Fitting a nanobody to a BrnT family toxin

A protein surface that mixes exposed strands, loops, nonpolar side chains and carboxylates poses a problem of balance. A binder gains by covering the nonpolar groups, but it must compensate each polar group that it deprives of water. A bacterial BrnT family toxin presented such a surface to a nanobody. All structures and outcomes described here were predicted by computation, and none was tested by experiment.

Target sequence: MKPPRQIFEFDAAKAASNLEKHGVSFAEAMTVFDDALSSTLPDDQRSNDELRFITVGMSSRQRLLFVVYTDTVSSIRIIGARLATATERKQYEET

Starting nanobody: EVQLVESGGGLVQAGGSLRLSCAASGFSDTKPIYTWYRQAPGKEREWVAAINYRGRASYADSVKGRFTISRDNSKNTVYLQMNSLKPEDTAVYYCNVKANLPGGPLGKYWGQGTQVTVSS

Structure prediction before any mutation:
């Protein structure tokens, strides 16, 4: 069976706000999930019943991004994205 | 082709224990993240526990202190140790993995589920 295509969703108002605040569109953030060298971890700082994930990876625009999202049953919902910090880049380069 | 096979479910009395397993195959990513979800009849599927490739784990509040997620790096297998089970833990438990496909794209994959029934 061929691997399923990822379906992405997001709140349009959050996407617009994120672009204004961080200079990162959610369209660019989605491309991080094509980076085979990306890494994902659970977001431990959330105490609610919603599990959030963080993926650090290289975008199609050749920028290292920090993308926050949650799973739904059928999709990945993007919540936020920004450029990675120097510390996060070091972790990305170290595996 | 990515495959996830859950096992270890069954019928258990309240206060008892079960250990679920999720055997994963078919991906080349060395940085997978595994998540257990569960779905009770008439409810939405909810997350239970997650563990990444470095062994960092997170738990839903309803299971903290009772459930432990772990992985065996040598077998590409993830476990959910469930202790002090309660009737409200009754659900189908699903293994989920996010892992890169050959050639780079992140994939999200689900197993078929294993039933856990906790009787009082």
């Amino acid at each position: 069976m061929k691997p399923p295509r990822q379906i992405f969703e997001f709140d349009a108002a959050k996407a617009a706000s994120n672009l204004e605040k961080h200079g990162v569109s959610f369209a660019e953030a989605m491309t991080v999930f094509d980076d085979a060298l990306s890494s994902t971890l659970p977001d431990d700082q959330r105490s609610n019943d919603e599990l959030r994930f963080i993926t650090v990876g290289m975008s199609s625009r050749q920028r290292l991004l920090f993308v926050v999202y949650t799973d739904t049953v059928s999709s990945i919902r993007i919540i936020g994205a920004r450029l990675a910090t120097a510390t996060e880049r070091k972790q990305y380069e170290e595996t | 082709e990515v495959q996830l096979v859950e096992s270890g479910g069954g019928l258990v009395q309240a206060g008892g224990s079960l250990r679920l397993s999720c055997a994963a195959s078919g991906f080349s990513d060395t940085k997978p993240i595994y998540t257990w979800y569960r779905q009770a009849p008439g409810k939405e599927r909810e997350w239970v526990a997650a563990i990444n490739y470095r062994g960092r784990a997170s738990y839903a509040d309803s299971v903290k202190g009772r459930f432990t997620i772990s992985r065996d790096n040598s077998k590409n297998t993830v476990y959910l140790q469930m202790n002090s089970l309660k009737p409200e833990d009754t659900a189908v438990y699903y293994c989920n993995v996010k892992a890169n496909l050959p050639g780079g794209p992140l994939g999200k994959y689900w197993g078929q589920g294993t039933q856990v029934t906790v009787s009082s």

In the starting model, I33 in the binder's CDR1 lay against target T40, L41, P42 and F53, while R56 in CDR2 paired with target D44. Two CDR3 lysines, K98 and K108, formed salt bridges with target D71, and binder framework residues touched the loops around target E50 and V73. Each candidate was made from the best design so far, the incumbent, and compared with it.

Modelling P105K/K108R suggested poorer binding than that of the starting design. In CDR3, P105 had only grazed target F33 and D34, whereas K108 had both paired with target D71 and hydrogen-bonded to the backbone of T72 and S75. The candidate could not be placed reliably, so the cost might have come from losing proline's rigidity, from accommodating arginine's broader charged group, or from both.

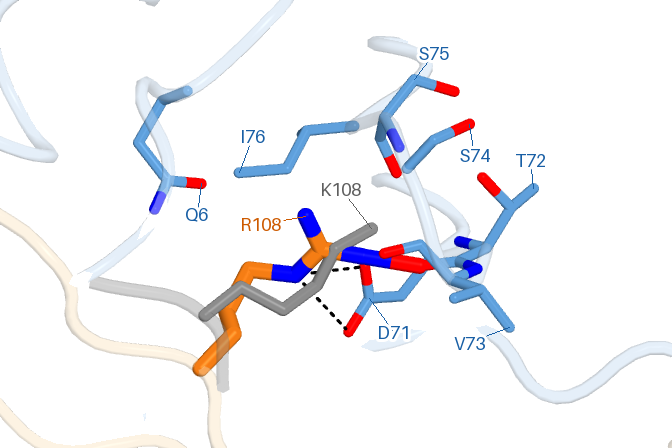
K108R is shown near target D71, T72 and S75, with the old side chain gray, the new one orange and target residues blue. The close-ups each come from a single predicted structure, whose polar contacts are dashed; the discussion ignores those that don't recur across predictions.

Y53K/K108S likely made a poorer binder than the incumbent. The CDR2 ring of Y53 had rested on target S39, and serine at binder position 108 could not reproduce lysine's salt bridge to target D71. No dependable structure emerged to show which change mattered.

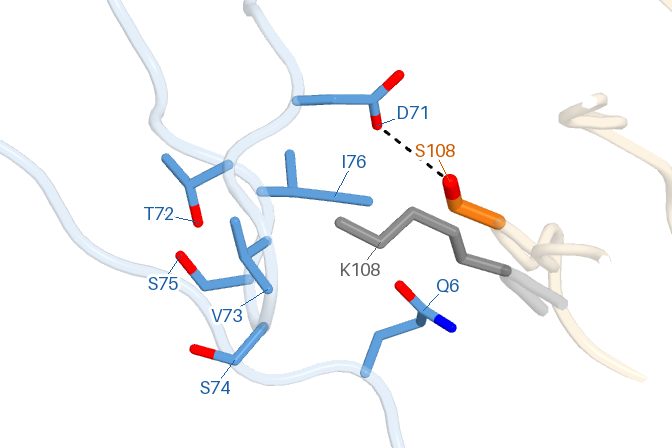
K108S is shown among target Q6, D71, T72 and S75.

With K98Y/G104S, engagement with the target was predicted to fade sharply. Binder K98 had lain against target F53 and Y69 while pairing with D71, and G104, also in CDR3, had skimmed target residues F33 to A36. Tyrosine removed a charge and added bulk, while serine restricted a flexible backbone. Either could have been costly, but the new contacts were uncertain.

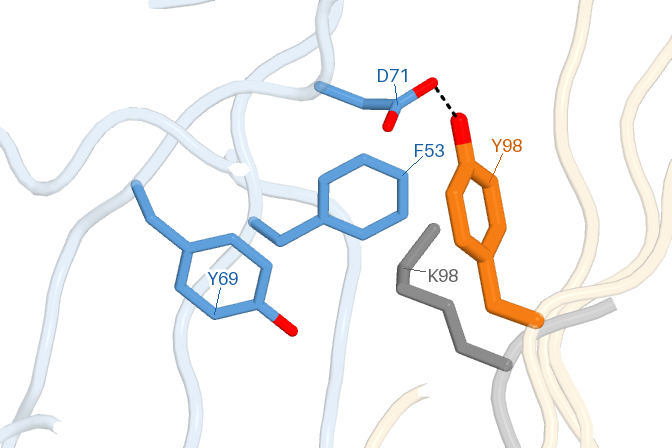
K98Y is shown beside target F53, Y69 and D71.

The affinity of Y53L/Y109F was estimated to be lower than the incumbent's. Binder Y53 had contacted target S39, and Y109 in CDR3 had rested on target P3 and P4. Phenylalanine retained a ring suited to proline packing, but without a trustworthy pose the missing hydroxyl could not be weighed against the change at position 53.

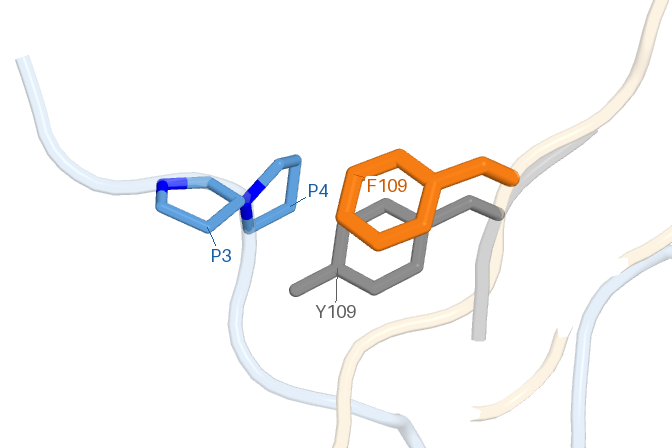
Y109F is shown beside target P3 and P4.

Evaluating Y53K/G103R suggested much poorer binding. The pair replaced the ring at target S39 and a CDR3 glycine that had lightly touched target D34. Added positive charge apparently did not guarantee a benefit near an aspartate, although the complex was too uncertain to show why.

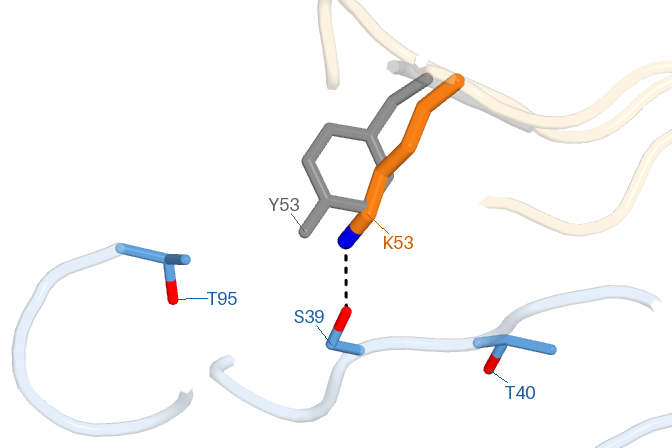
Y53K is shown with target S39, T40 and T95.

L106V alone likely gave a poorer binder than the incumbent. In CDR3, L106 had packed against target F33 and shared a main-chain hydrogen bond with it. The valine could not be positioned with confidence, but its shorter, beta-branched side chain plausibly suited this arrangement less well.

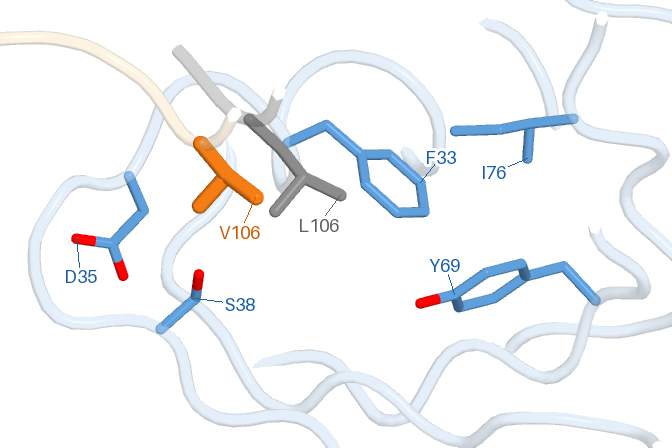
L106V is shown among target F33, D35, Y69 and I76.

Engagement was predicted to intensify with G107V/K108S, which became the incumbent. Binder V107, like the glycine before it, only brushed target Q6. S108 gave up lysine's salt bridge and hydrogen bonds for slight contact with target Q6 and D71, while framework Y37 and W110 now packed against D71. Binder K31, Y53 and S58 lost contacts with target L37, S39 and P42, respectively. A smaller residue may have let the framework settle around the aspartate, but K108S had fared worse alongside Y53K, and neither substitution was isolated.

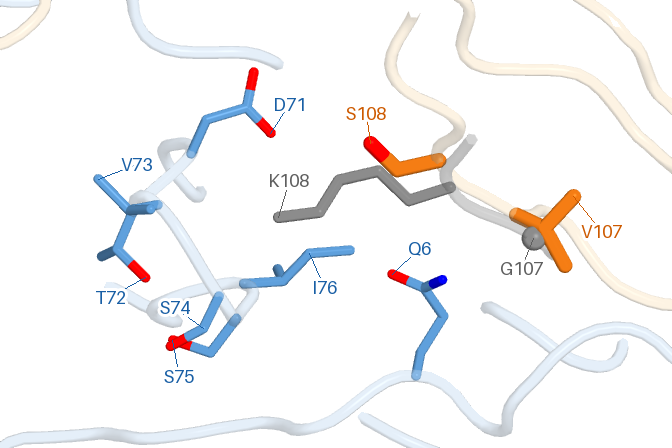
G107V and K108S are shown near target Q6, D71, T72 and I76.

The affinity of the T30R candidate was estimated to be far higher than the incumbent's, and the substitution was kept. In CDR1, T30 had made no lasting contact. Arginine reached target L37, packed against it and hydrogen-bonded to the backbone of L37 and S38. Its long chain and multiple donors suit exposed carbonyls, which probably explained the gain. Elsewhere, binder S108 gained a hydrogen bond to target D71 and contact with I76, while binder R56 lost its salt bridge and N100 its hydrogen bonds to target D35 and S38.

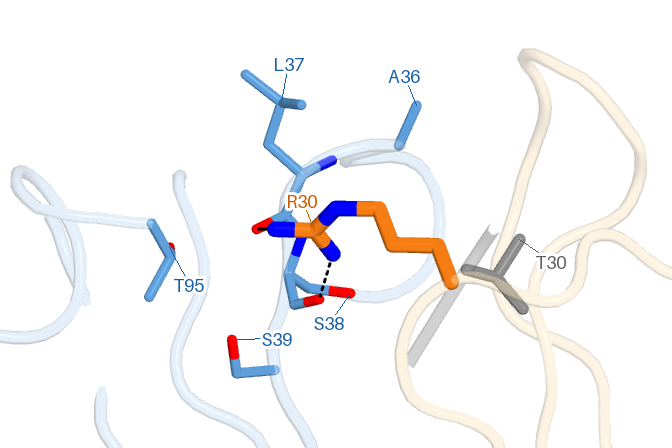
T30R is shown beside target L37, S38 and T95.

Modelling N52R/S108T suggested much poorer binding. In CDR2, R52 extended asparagine's contact with target L41 to P42. T108, however, lost serine's hydrogen bonds to target Q6 and D71 and its close packing against I76, and binder R30 let go of target L37 and S38. New hydrogen bonds from binder N96, N100 and L106 apparently did not compensate.

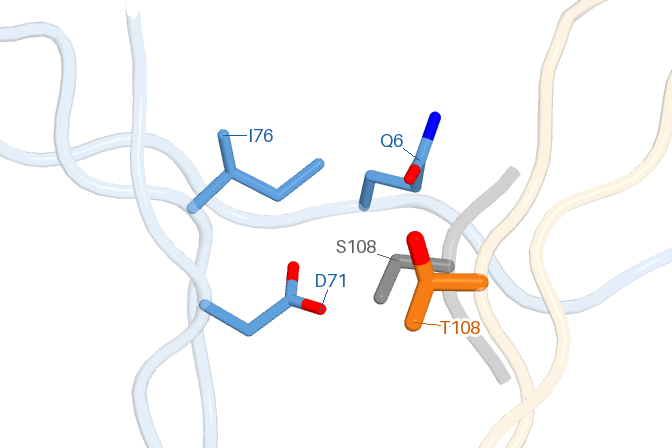
S108T is shown with target Q6, D71 and I76.

I33V/K98L likely made a better binder than the incumbent, and both substitutions were carried forward. V33 kept contact with target T40, P42 and F53 but not L41. L98 preserved the packing against target F53 and Y69 without the salt bridge to D71, which exchanged a hydrogen bond from binder Y37 for one from N96. Binder N100 regained the backbone of target D35 and W110 packed against target V73, although S108 drew away from target I76. Leucine may have covered the aromatic patch without the cost of burying a charge, but its share of the gain could not be separated from valine's.

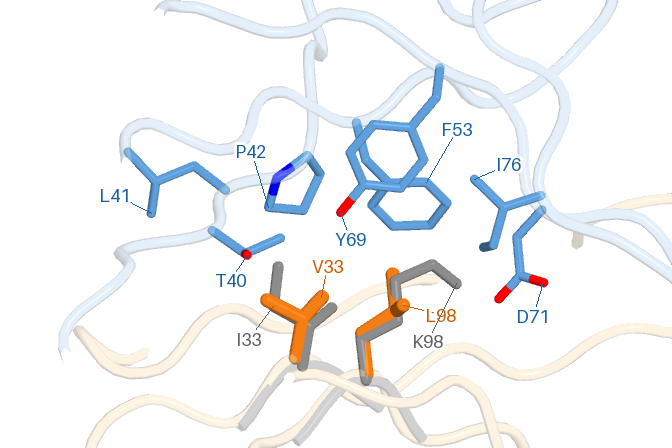
I33V and K98L are shown with target T40, P42, F53, Y69 and D71.

With S108T alone, engagement was predicted to fade sharply. Binder S108 had hydrogen-bonded to target D71 and, through its own backbone, to target Q6. Since threonine retained the hydroxyl, its extra methyl group presumably disturbed the local fit or backbone conformation, though no reliable pose confirmed this.

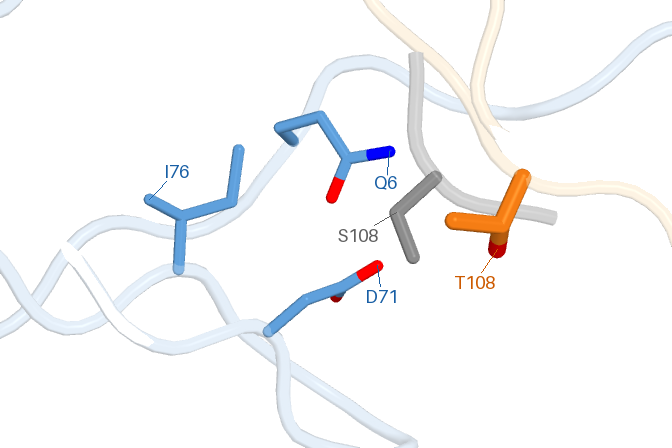
S108T is shown beside target Q6, D71 and I76.

The affinity of V33L/Y53T was estimated to be far below the incumbent's. Binder V33 had fitted against target T40, P42 and F53, and Y53 by then rested on target L41. Leucine may have crowded the first site, or threonine fallen short of the second; the candidate's placement was too doubtful to decide.

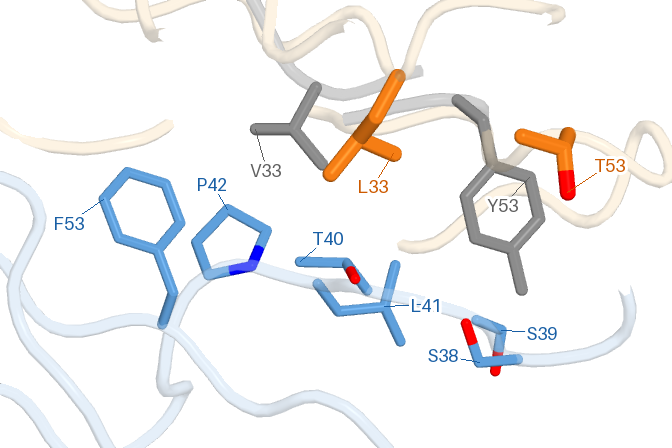
V33L and Y53T are shown near target T40, L41, P42 and F53.

Evaluating R30D/R56V suggested much poorer binding. In the incumbent, R30 had hydrogen-bonded to target L37, S38 and T95, and R56 was again paired with target D44. Neither replacement held a stable contact, and binder L98 lost its packing against target Y69. Aspartate cannot donate hydrogen bonds to carbonyls and valine cannot form an ion pair, so both plausibly contributed.

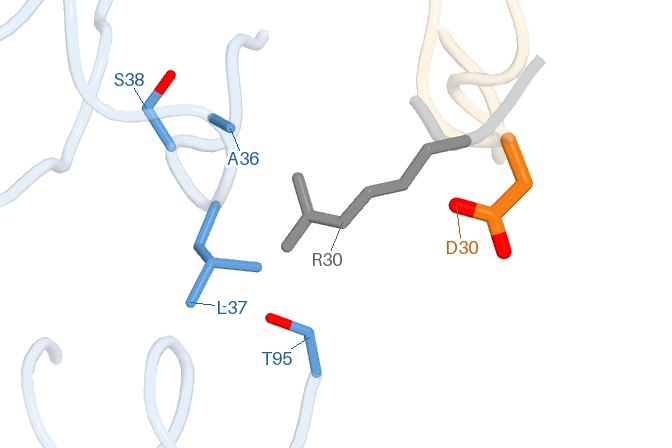
R30D is shown with target A36, L37, S38 and T95.

L98F/S108G likely gave a far poorer binder than the incumbent. Phenylalanine put a rigid ring where leucine had met target F53 and Y69, while glycine removed the hydroxyl that had served target D71. Crowding and a loosened CDR3 were both reasonable explanations, but the model settled on no credible arrangement.

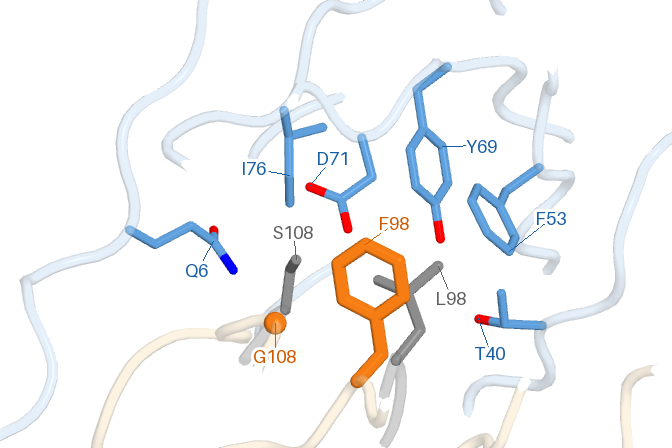
L98F and S108G are shown among target Q6, F53, Y69 and D71.

When N52R/S108T was tried on the newer incumbent, predicted engagement again faded sharply. Binder R52 touched target L41 but lost asparagine's contact with P42, and binder Y53 slipped off target L41. T108 hydrogen-bonded to target D71 and packed against it, yet lacked the backbone bond to target Q6. Satisfying the aspartate was therefore apparently not enough.

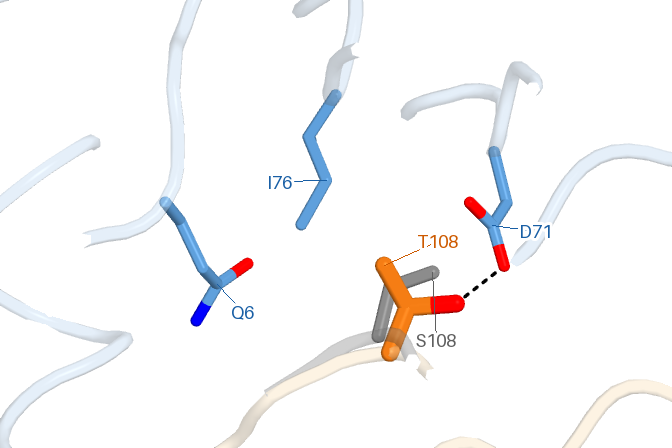
S108T is shown near target Q6, D71 and I76.

The affinity of A50I/R56K was estimated to be close to that of the incumbent, which was retained. In CDR2, A50 had scarcely reached target P42 and L51, whereas isoleucine packed against both and against F53. K56 preserved the salt bridge to target D44. Binder V33, W47 and L101 lost contact with target F53, E50 and P3, respectively, so the new packing may simply have replaced the old.

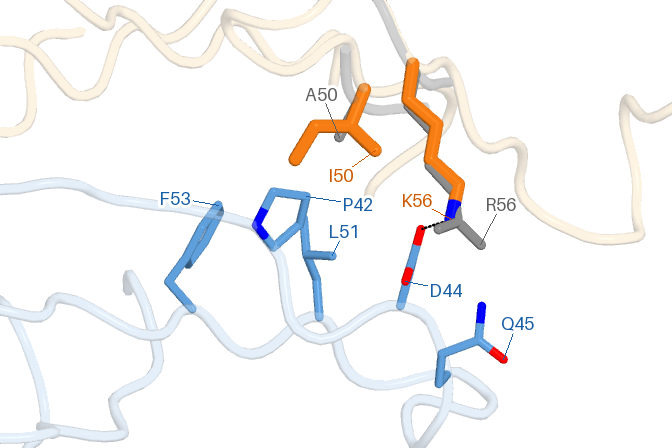
A50I and R56K are shown with target P42, D44, L51 and F53.

Modelling S58T suggested essentially unchanged binding, and the substitution was not kept. Both serine and threonine at this CDR2 position only grazed target D44, apparently leaving the added methyl group little to improve or disturb.

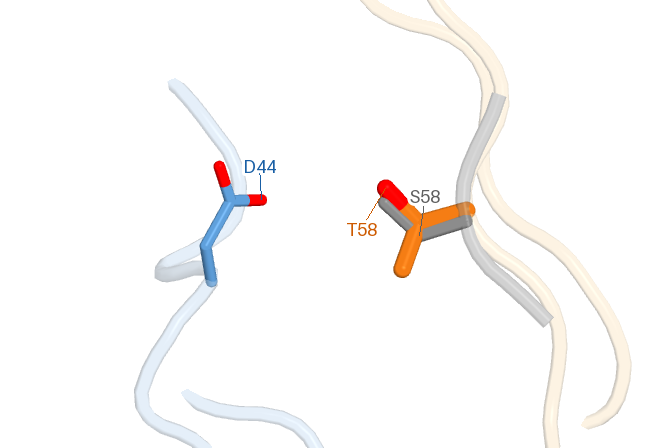
S58T is shown beside target D44.

The best design overall carried T30R/I33V/K98L/G107V/K108S. Its interface was modelled with confidence, and it was predicted to bind far better than the starting nanobody.

Final nanobody: EVQLVESGGGLVQAGGSLRLSCAASGFSDRKPVYTWYRQAPGKEREWVAAINYRGRASYADSVKGRFTISRDNSKNTVYLQMNSLKPEDTAVYYCNVLANLPGGPLVSYWGQGTQVTVSS

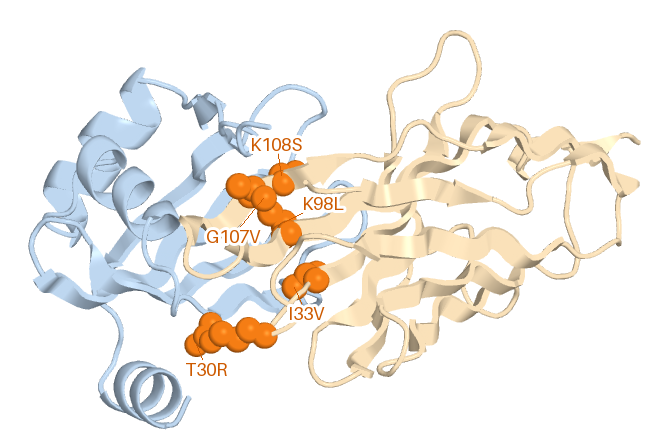
The whole final complex is shown with the target pale blue, the binder pale orange and the side chains that differ from the start as orange spheres.

The predictions favored a binder with a long hydrogen-bond donor in CDR1, compact nonpolar residues over the target's strands and neutral polar partners for target D71. The clearest single gain was arginine at binder position 30, reaching the backbone of target L37 and S38. Binder V33 and L98, favored as a pair, covered target T40, P42, F53 and Y69. Serine at binder position 108, introduced with V107, bonded to target Q6 and joined binder N96 at target D71. Leucine was preferred to valine at binder position 106, against target F33, and either arginine or lysine at binder position 56 could pair with target D44.

The predictions argued most directly against beta-branched replacements at binder positions 106 and 108. Less certainly, because these substitutions came in pairs, they disfavored aromatic rings at 98, leucine at 33, an acid at 30, arginine at 52 and removal of Y53. Extra bulk at 50 or 58 brought no evident benefit. On this surface, side chains of suitable reach and shape appeared to matter more than added contacts or salt bridges.